A tryptophan stands out among the loops that form this site on an acyltransferase from Prevotella sp. AM34-19LB. It shares the surface with phenylalanines, a leucine, an isoleucine and a scattering of polar and charged residues. The binder was a nanobody of 120 residues, numbered sequentially along its chain and not by an antibody scheme.

Target sequence: MISSLLKSQFSYIGKIGHRSNFHLLIVKGRLMIGNDVFFNHNVSVTCLNEIVIEDKCTFGNNVVIVDHDHNHDNTGFLKGRIRIGKGTWVGANVVILRNTIIGKNCIIAAGSIVKGYVPDNTLYFQKKETEYRNR

Starting nanobody: QVQLQESGGGLVQAGGSLRLSCAASGSTSGIKVMGWYRQAPGKQRELVAAIMSNGSTNYANSVKGRFTISRDNAANTVYLQMNSLKPEDTAVYYCNVFKKETKHELEEYWGQGTQVTVSS

Predicted complex (target, then binder):
Amino acid sequence: MISSLLKSQFSYIGKIGHRSNFHLLIVKGRLMIGNDVFFNHNVSVTCLNEIVIEDKCTFGNNVVIVDHDHNHDNTGFLKGRIRIGKGTWVGANVVILRNTIIGKNCIIAAGSIVKGYVPDNTLYFQKKETEYRNR
Amino acid sequence: QVQLQESGGGLVQAGGSLRLSCAASGSTSGIKVMGWYRQAPGKQRELVAAIMSNGSTNYANSVKGRFTISRDNAANTVYLQMNSLKPEDTAVYYCNVFKKETKHELEEYWGQGTQVTVSS
């Protein structure tokens, strides 16, 4: 399902390939999807600022892409940009957060939470640790 | 299907070297990345080194400068040269490949692992 609000921009090249339960929501800003991009089952993309997905990217099951977060007091949004370079493969259950640039021809290992910069031609694998803090 | 056979693990004193090998067999066309992961007892599996089909390499910070990944494309074999080994390198080392099965499917294959033990 593709949903777009006034004053948003959505552009794409060619056909958007997807499997079931694909959700694309453009609240504000710009979303660009290049040629030959494929979204597997249960992928969601929510754009409040800018998301660019270059040609030939593939997204595994249950991938979440969001270019924003709530601010500290929940009165608005912290917005950023996302760019995913040509030919990149995003594994299942990956979350891509605001202010992420993934280079060309990367493989993002399943289960990763990605923020920041991933250079071209990189296998991204995330080692996880659990931390607790007082609120 | 891809089968992965690791070899070269063992016991070595700190400061020593080992060379791991992993041969891929079966349906090996479409392999995009070959790499090595390791897992110590009580810890999560972590990437050690990977080599893309175009020759690009990535290394964990903890091994950079000490370990070198390479591949022999004709033999579908990946190597990990491990120099200046430390006790904290002790782990089971796993070979891993990512293979494009179809236009839309990328599959991981894992070896059974080989033990590397570095004594102080």
């Amino acid at each position: 399902m593709i949903s777009s609000l006034l004053k948003s921009q959505f552009s794409y090249i060619g056909k958007i390939g997807h499997r079931s339960n694909f959700h694309l929501l453009i609240v504000k800003g710009r979303l660009m999807i290049g040629n030959d991009v494929f979204f597997n089952h249960n992928v969601s993309v929510t754009c409040l600022n800018e998301i660019v997905i270059e040609d030939k990217c593939t997204f595994g099951n249950n991938v979440v892409i969001v270019d924003h977060d709530h601010n500290h007091d929940n009165t608005g949004f912290l917005k950023g940009r996302i760019r995913i370079g040509k030919g990149t493969w995003v594994g299942a259950n990956v979350v891509i957060l605001r202010n992420t640039i993934i280079g060309k021809n990367c493989i993002i290992a399943a289960g990763s939470i990605v923020k920041g910069y991933v250079p071209d031609n990189t296998l991204y694998f995330q080692k996880k640790e659990t931390e607790y803090r007082n609120r | 299907q891809v089968q992965l056979q690791e070899s070269g693990g063992g016991l070595v004193q700190a400061g020593g070297s080992l060379r791991l090998s992993c041969a891929a067999s079966g349906s090996t066309s479409g392999i995009k990345v070959m790499g090595w992961y390791r897992q110590a007892p009580g810890k999560q599996r972590e990437l050690v080194a990977a080599i893309m089909s175009n020759g690009s390499t990535n290394y964990a910070n903890s091994v950079k400068g000490r370990f070198t990944i390479s591949r022999d494309n004709a033999a579908n074999t990946v190597y990990l040269q491990m120099n200046s080994l430390k006790p904290e390198d002790t782990a089971v080392y796993y070979c891993n490949v990512f293979k494009k099965e179809t236009k839309h499917e990328l599959e991981e294959y894992w070896g059974q692992g080989t033990q590397v033990t570095v004594s102080s």

Every structure and outcome here was computed, and none was measured in the laboratory.

In the starting model, the nanobody's Val33, Leu47, Ala50 and Phe98 gathered around the target's Leu123. CDR2 lay along the target's Asn121 and Thr122, CDR3 reached its Asp36, Phe38, Trp89 and Ile107, and the framework met its Phe125, Lys127 and Lys128. Each round made one mutation in the incumbent, the best design up to that point.

## Round 1: Phe98→His

With Phe98→His in CDR3, the nanobody was predicted to bind better than the starting design. Histidine rested against the target's Ile107 and Leu123, just as phenylalanine had. The differences lay elsewhere: the nanobody's Met52 now reached Ile107, and the backbone of its His104 formed a hydrogen bond to the target's Asn40. A smaller ring may have kept the useful flat face while letting neighboring loops settle closer. This design became the incumbent.

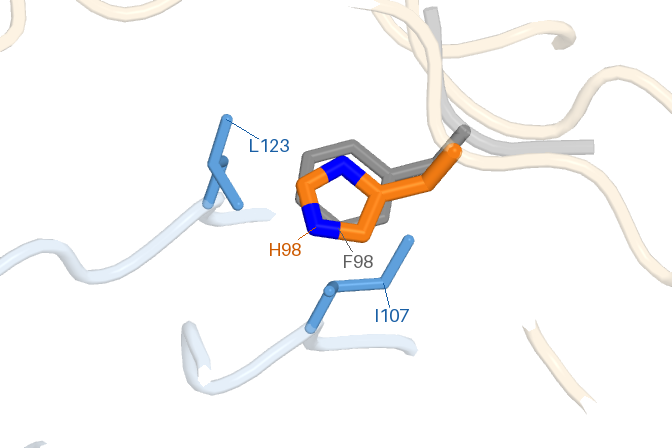
Phe98→His beside the target's Ile107 and Leu123, with the old side chain in gray, the new one in orange and target residues in blue. Throughout, dashed lines are the polar contacts of just the one model drawn; the description keeps to bonds found in a majority of the models.

## Round 2: Ser29→Phe

Ser29→Phe, in CDR1, gave a poorer predicted binder and was dropped. Neither side chain made lasting contact with the target. Even so, the nanobody's Val33 lost touch with the target's Leu123, and the His104 backbone bond to Asn40 disappeared. The effect appears to have been indirect, perhaps through a bulky ring altering the shape of CDR1.

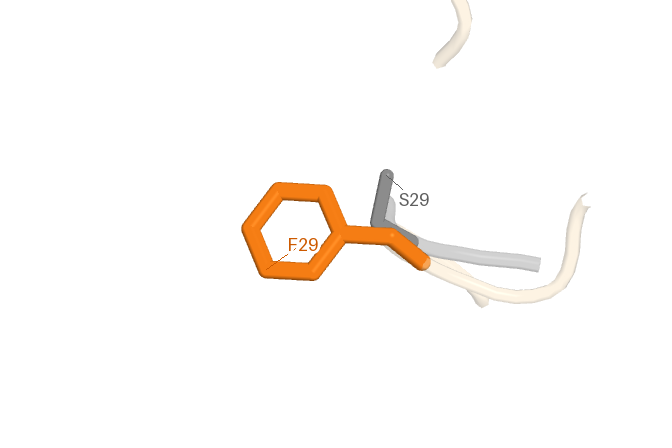
Ser29→Phe, with no target residue near enough to be drawn.

## Round 3: Ser56→Asp

The CDR2 mutation Ser56→Asp came out far behind in the prediction. Serine had lain against the target's Asn121, whereas the aspartate variant could not be placed on the target with confidence. A negative charge may be unwelcome so near the target's Asp120, though without a reliable complex that remains a guess. Serine stayed.

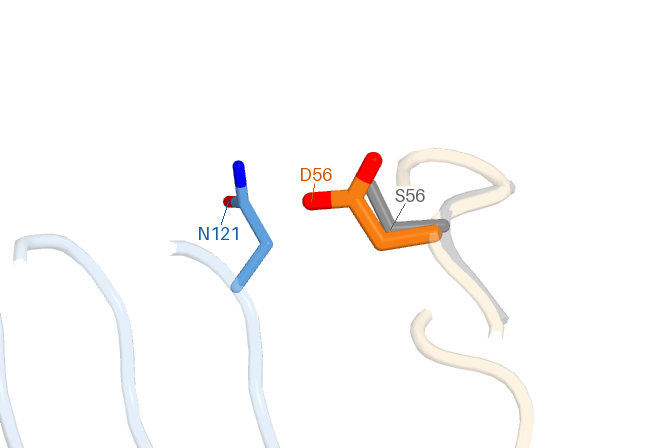
Ser56→Asp, overlaid on the incumbent's pose, with the target's Asn121.

## Round 4: Ser56→Val

Ser56→Val also underperformed by a wide margin in silico. Serine's contact with the target's Asn121 again gave way to a model too uncertain to interpret. Valine is uncharged, so charge could not be the only hazard here. It lacks the hydroxyl and branches at the beta carbon, next to the backbone, and either difference might have mattered.

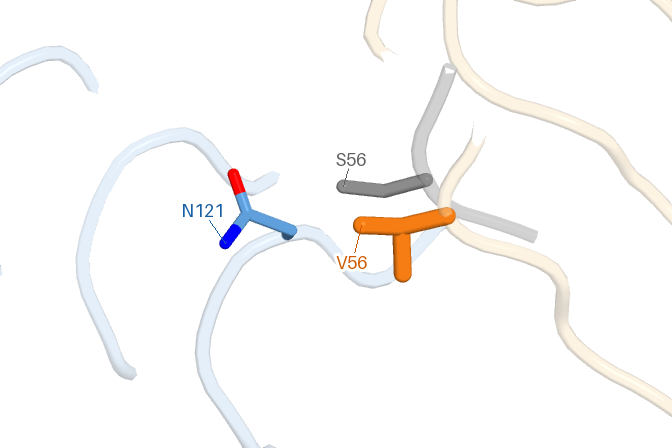
Ser56→Val and the target's Asn121.

## Round 5: Ser56→Ala

Ser56→Ala left predicted binding about level, and the incumbent held. Alanine sat against the target's Asn121 as serine did. The hydroxyl therefore seemed dispensable, which made valine's shape a likelier cause of its result than its lack of polarity.

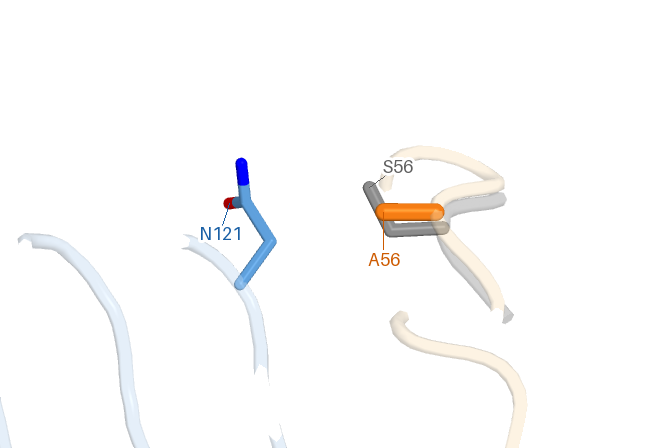
Ser56→Ala next to the target's Asn121.

## Round 6: Ser56→Thr

The Ser56→Thr variant was predicted to bind worse and was set aside. It still touched the target's Asn121, so the contacts did not explain the decline. Threonine shares valine's beta branch, however, and both fell behind while alanine did not. That pattern suggests the loop accommodates branching near its backbone poorly.

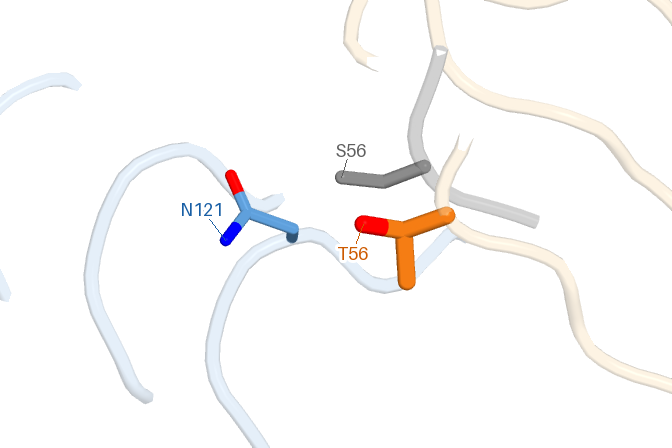
Ser56→Thr shown with the target's Asn121.

## Round 7: Ser56→His

Ser56→His outperformed the incumbent in silico and replaced it. Histidine kept the contact with the target's Asn121, while the framework's Gln44 stopped leaning on the target's Lys128. Size alone was evidently no obstacle at position 56. Histidine has no beta branch and is usually neutral, and its polar ring plausibly offers an asparagine more surface than serine can.

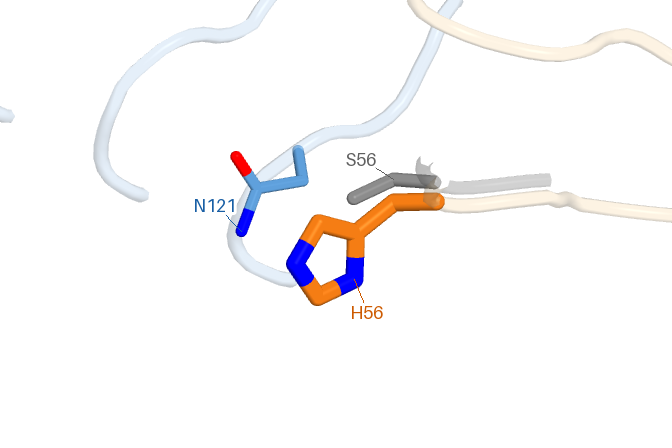
Ser56→His alongside the target's Asn121.

## Round 8: Asn58→Thr

Further along CDR2, Asn58→Thr produced a much poorer predicted binder. Asparagine had packed against the target's Thr122 and hydrogen-bonded to the backbone of Leu123. Threonine only grazed those residues and made no such bond, probably because its polar group has a shorter reach. The nanobody's Met52 gained contact with Thr122, but its Val33 lost Leu123. Asparagine was retained.

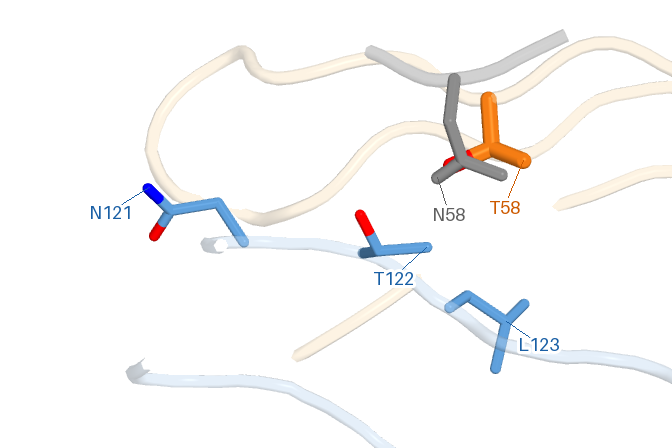
Asn58→Thr with the target's Asn121, Thr122 and Leu123.

## Round 9: Asn58→Asp

Asn58→Asp likewise fell far behind in the prediction. Aspartate kept a hydrogen bond to the backbone of the target's Leu123 but lost the packing on Thr122, and the nanobody's Val33 again parted from Leu123. The bond alone was thus not enough. Asparagine's neutral amide can both donate and accept hydrogen bonds, and it probably suits this close approach better than a carboxylate, which is costly to strip of water.

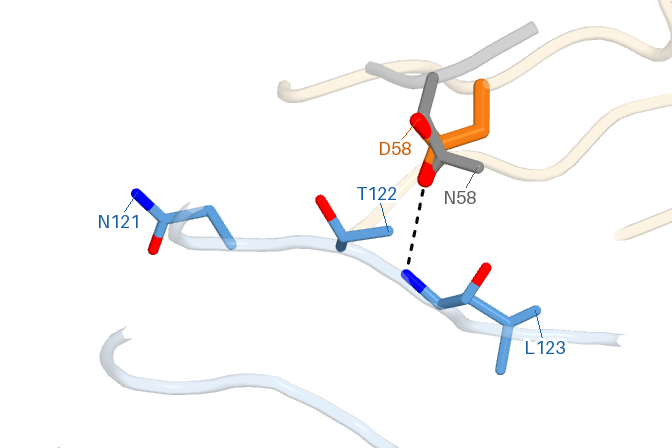
Asn58→Asp with the target's Asn121, Thr122 and Leu123.

## Round 10: Val33→Ala

The CDR1 mutation Val33→Ala made a better predicted binder, which became the incumbent. Valine had pressed against the target's Ile107 and Leu123, and alanine scarcely reached either. The nanobody's Met52, however, gained contacts with the target's Thr122 and Leu123, while the salt bridge from framework Glu46 to the target's Lys127 was lost. Trimming the valine may have made room for the flexible methionine to fit the patch more fully, a gain that apparently outweighed the lost charge pair.

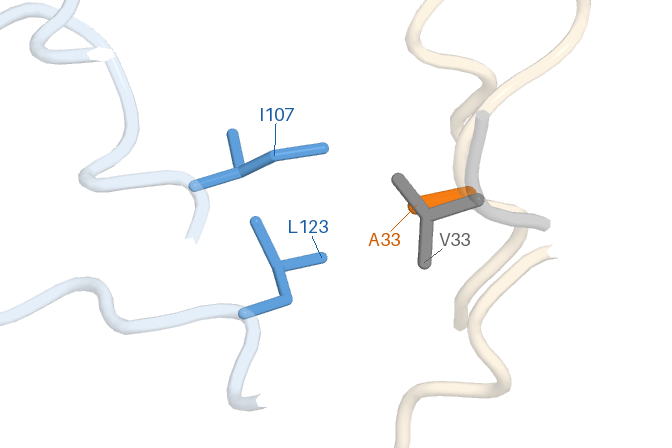
Val33→Ala facing the target's Ile107 and Leu123.

## Round 11: Met52→Trp

With Met52→Trp in CDR2, the design was predicted to bind far worse. Methionine had stretched across the target's Ile107, Asn121, Thr122 and Leu123, but the tryptophan variant had no dependable bound position. A large, rigid indole probably could not follow the contours that a slender thioether chain did. Methionine remained.

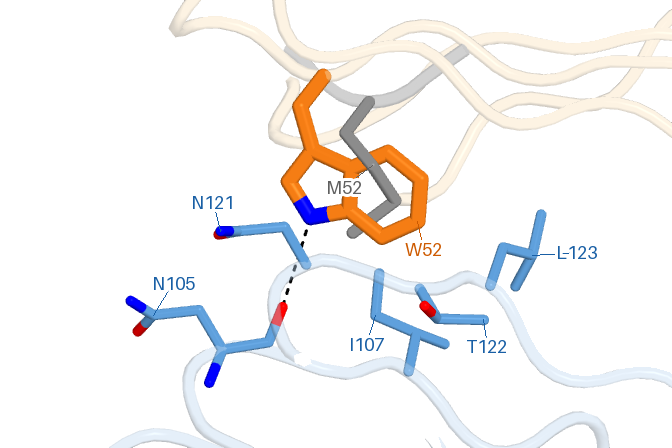
Met52→Trp among the target's Asn105, Ile107, Asn121, Thr122 and Leu123.

## Round 12: Glu105→Asp

Glu105→Asp, in CDR3, made no appreciable difference in the prediction and was not adopted. Glutamate had only brushed the target's Arg19 and Trp89, whereas the shorter aspartate formed a salt bridge with Arg19. If that pair is exposed to solvent, as seems plausible, water would compete with it and leave little net benefit.

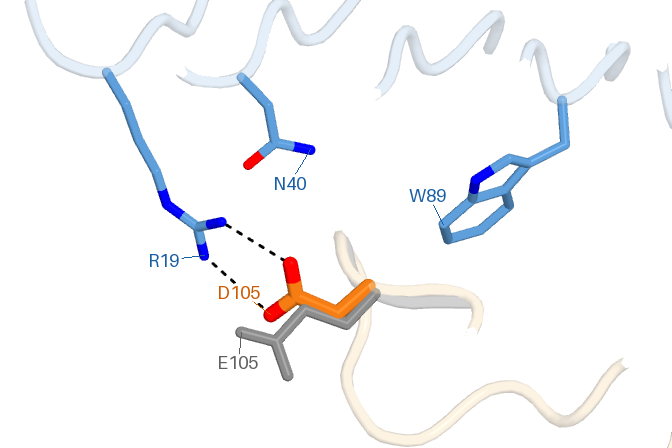
Glu105→Asp near the target's Arg19, Asn40 and Trp89.

## Round 13: His104→Tyr

The CDR3 variant His104→Tyr performed on a par with the incumbent in silico. Both rings lay against the target's Phe38, but the backbone hydrogen bond to the target's Asn40 was absent with tyrosine. Either that bond contributed little or the larger ring made up for it. Histidine was kept.

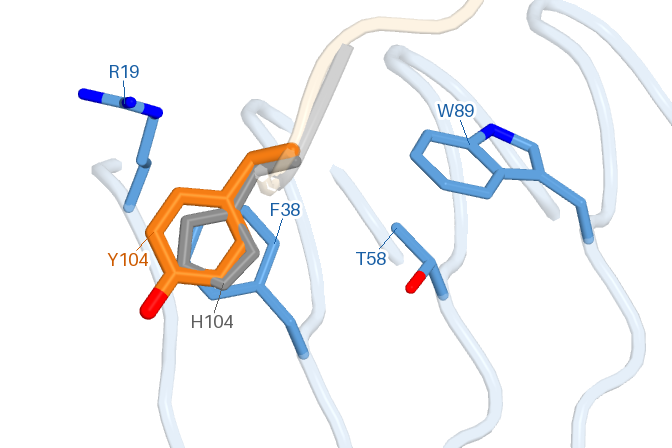
His104→Tyr with the target's Arg19, Phe38, Thr58 and Trp89.

## Round 14: Ala50→Thr

Ala50→Thr, at the start of CDR2, underperformed badly in silico and was discarded. Threonine still touched the target's Leu123, as alanine had. The nanobody's Leu47 lost that residue, however, and its Asn58 lost both the Thr122 contact and the bond to the Leu123 backbone. Renewed framework contacts, Gln44 with the target's Lys128 and Glu46 with its Lys127, did not compensate. The extra bulk probably wedged CDR2 away from the target.

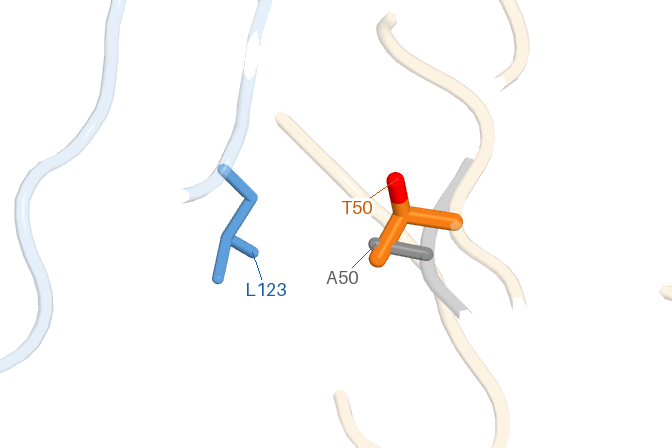
Ala50→Thr against the target's Leu123.

## Round 15: Thr102→Met

Predicted binding was essentially unchanged by Thr102→Met in CDR3, so the incumbent stood. Both side chains only skimmed the target's Trp89. Methionine can pack well against an indole, but from this position its extra length found no closer contact.

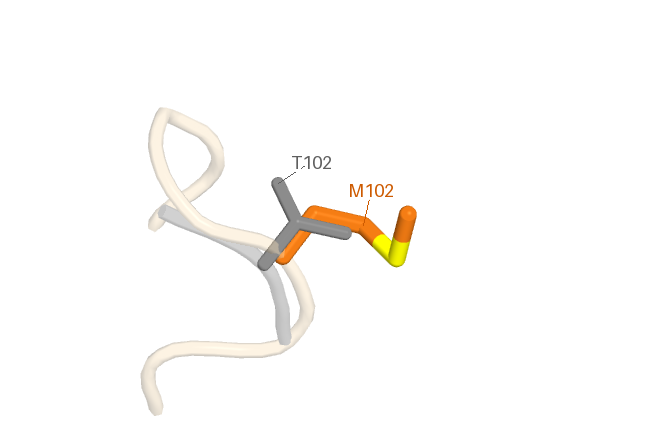
Thr102→Met, with no target residue close enough to appear.

## Round 16: Ala50→Pro

Ala50→Pro was a far poorer predicted binder and was not carried forward. Proline maintained alanine's contact with the target's Leu123, and the Glu46 salt bridge to the target's Lys127 returned. As with threonine, though, the nanobody's Asn58 lost its hold on Thr122 and the Leu123 backbone. Proline adds bulk and also constrains the main chain. The shared loss suggests that alanine's small size allowed Asn58 to reach its partners.

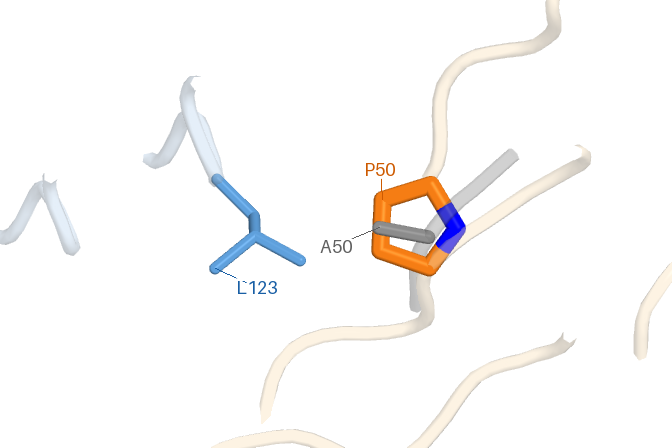
Ala50→Pro against the target's Leu123.

## The resulting design

The best design combined Phe98→His, Ser56→His and Val33→Ala. It was predicted to bind far better than the starting nanobody, with a confidently modelled interface in which His56 also hydrogen-bonded to the backbone of the target's Asn121.

Final nanobody: QVQLQESGGGLVQAGGSLRLSCAASGSTSGIKAMGWYRQAPGKQRELVAAIMSNGHTNYANSVKGRFTISRDNAANTVYLQMNSLKPEDTAVYYCNVHKKETKHELEEYWGQGTQVTVSS

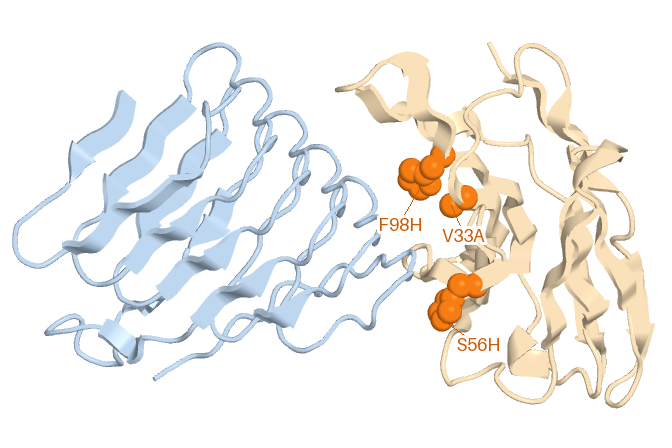
The whole final complex, with the target in pale blue, the nanobody in pale orange and the side chains that differ from the start as orange spheres.

## What the target wants

The predictions favored a close fit around the target's Ile107 and its stretch from Asn121 to Leu123. On the nanobody, that meant alanine at 33 and 50, a flexible methionine at 52, a compact histidine ring at 98 and a neutral asparagine at 58 that both packed on Thr122 and bonded to the Leu123 backbone. Histidine did best at 56, facing Asn121.

The rest of the modelled interface paired the nanobody's Tyr37 with Phe125, Leu47 with Leu123, Asn54 with Asn121, Lys103 with Asp36, and Leu106 with Trp89 and Ile107. These positions were never varied, so their requirements remain untested. Either histidine or tyrosine served at 104, against the target's Phe38.

The predictions disfavored threonine or proline at 50, tryptophan at 52, aspartate or beta-branched residues at 56, threonine or aspartate at 58, and phenylalanine at 29. Salt bridges to the target's Arg19 or Lys127 brought no evident advantage, and the computed outcomes argue against trading the fit around Leu123 to gain one.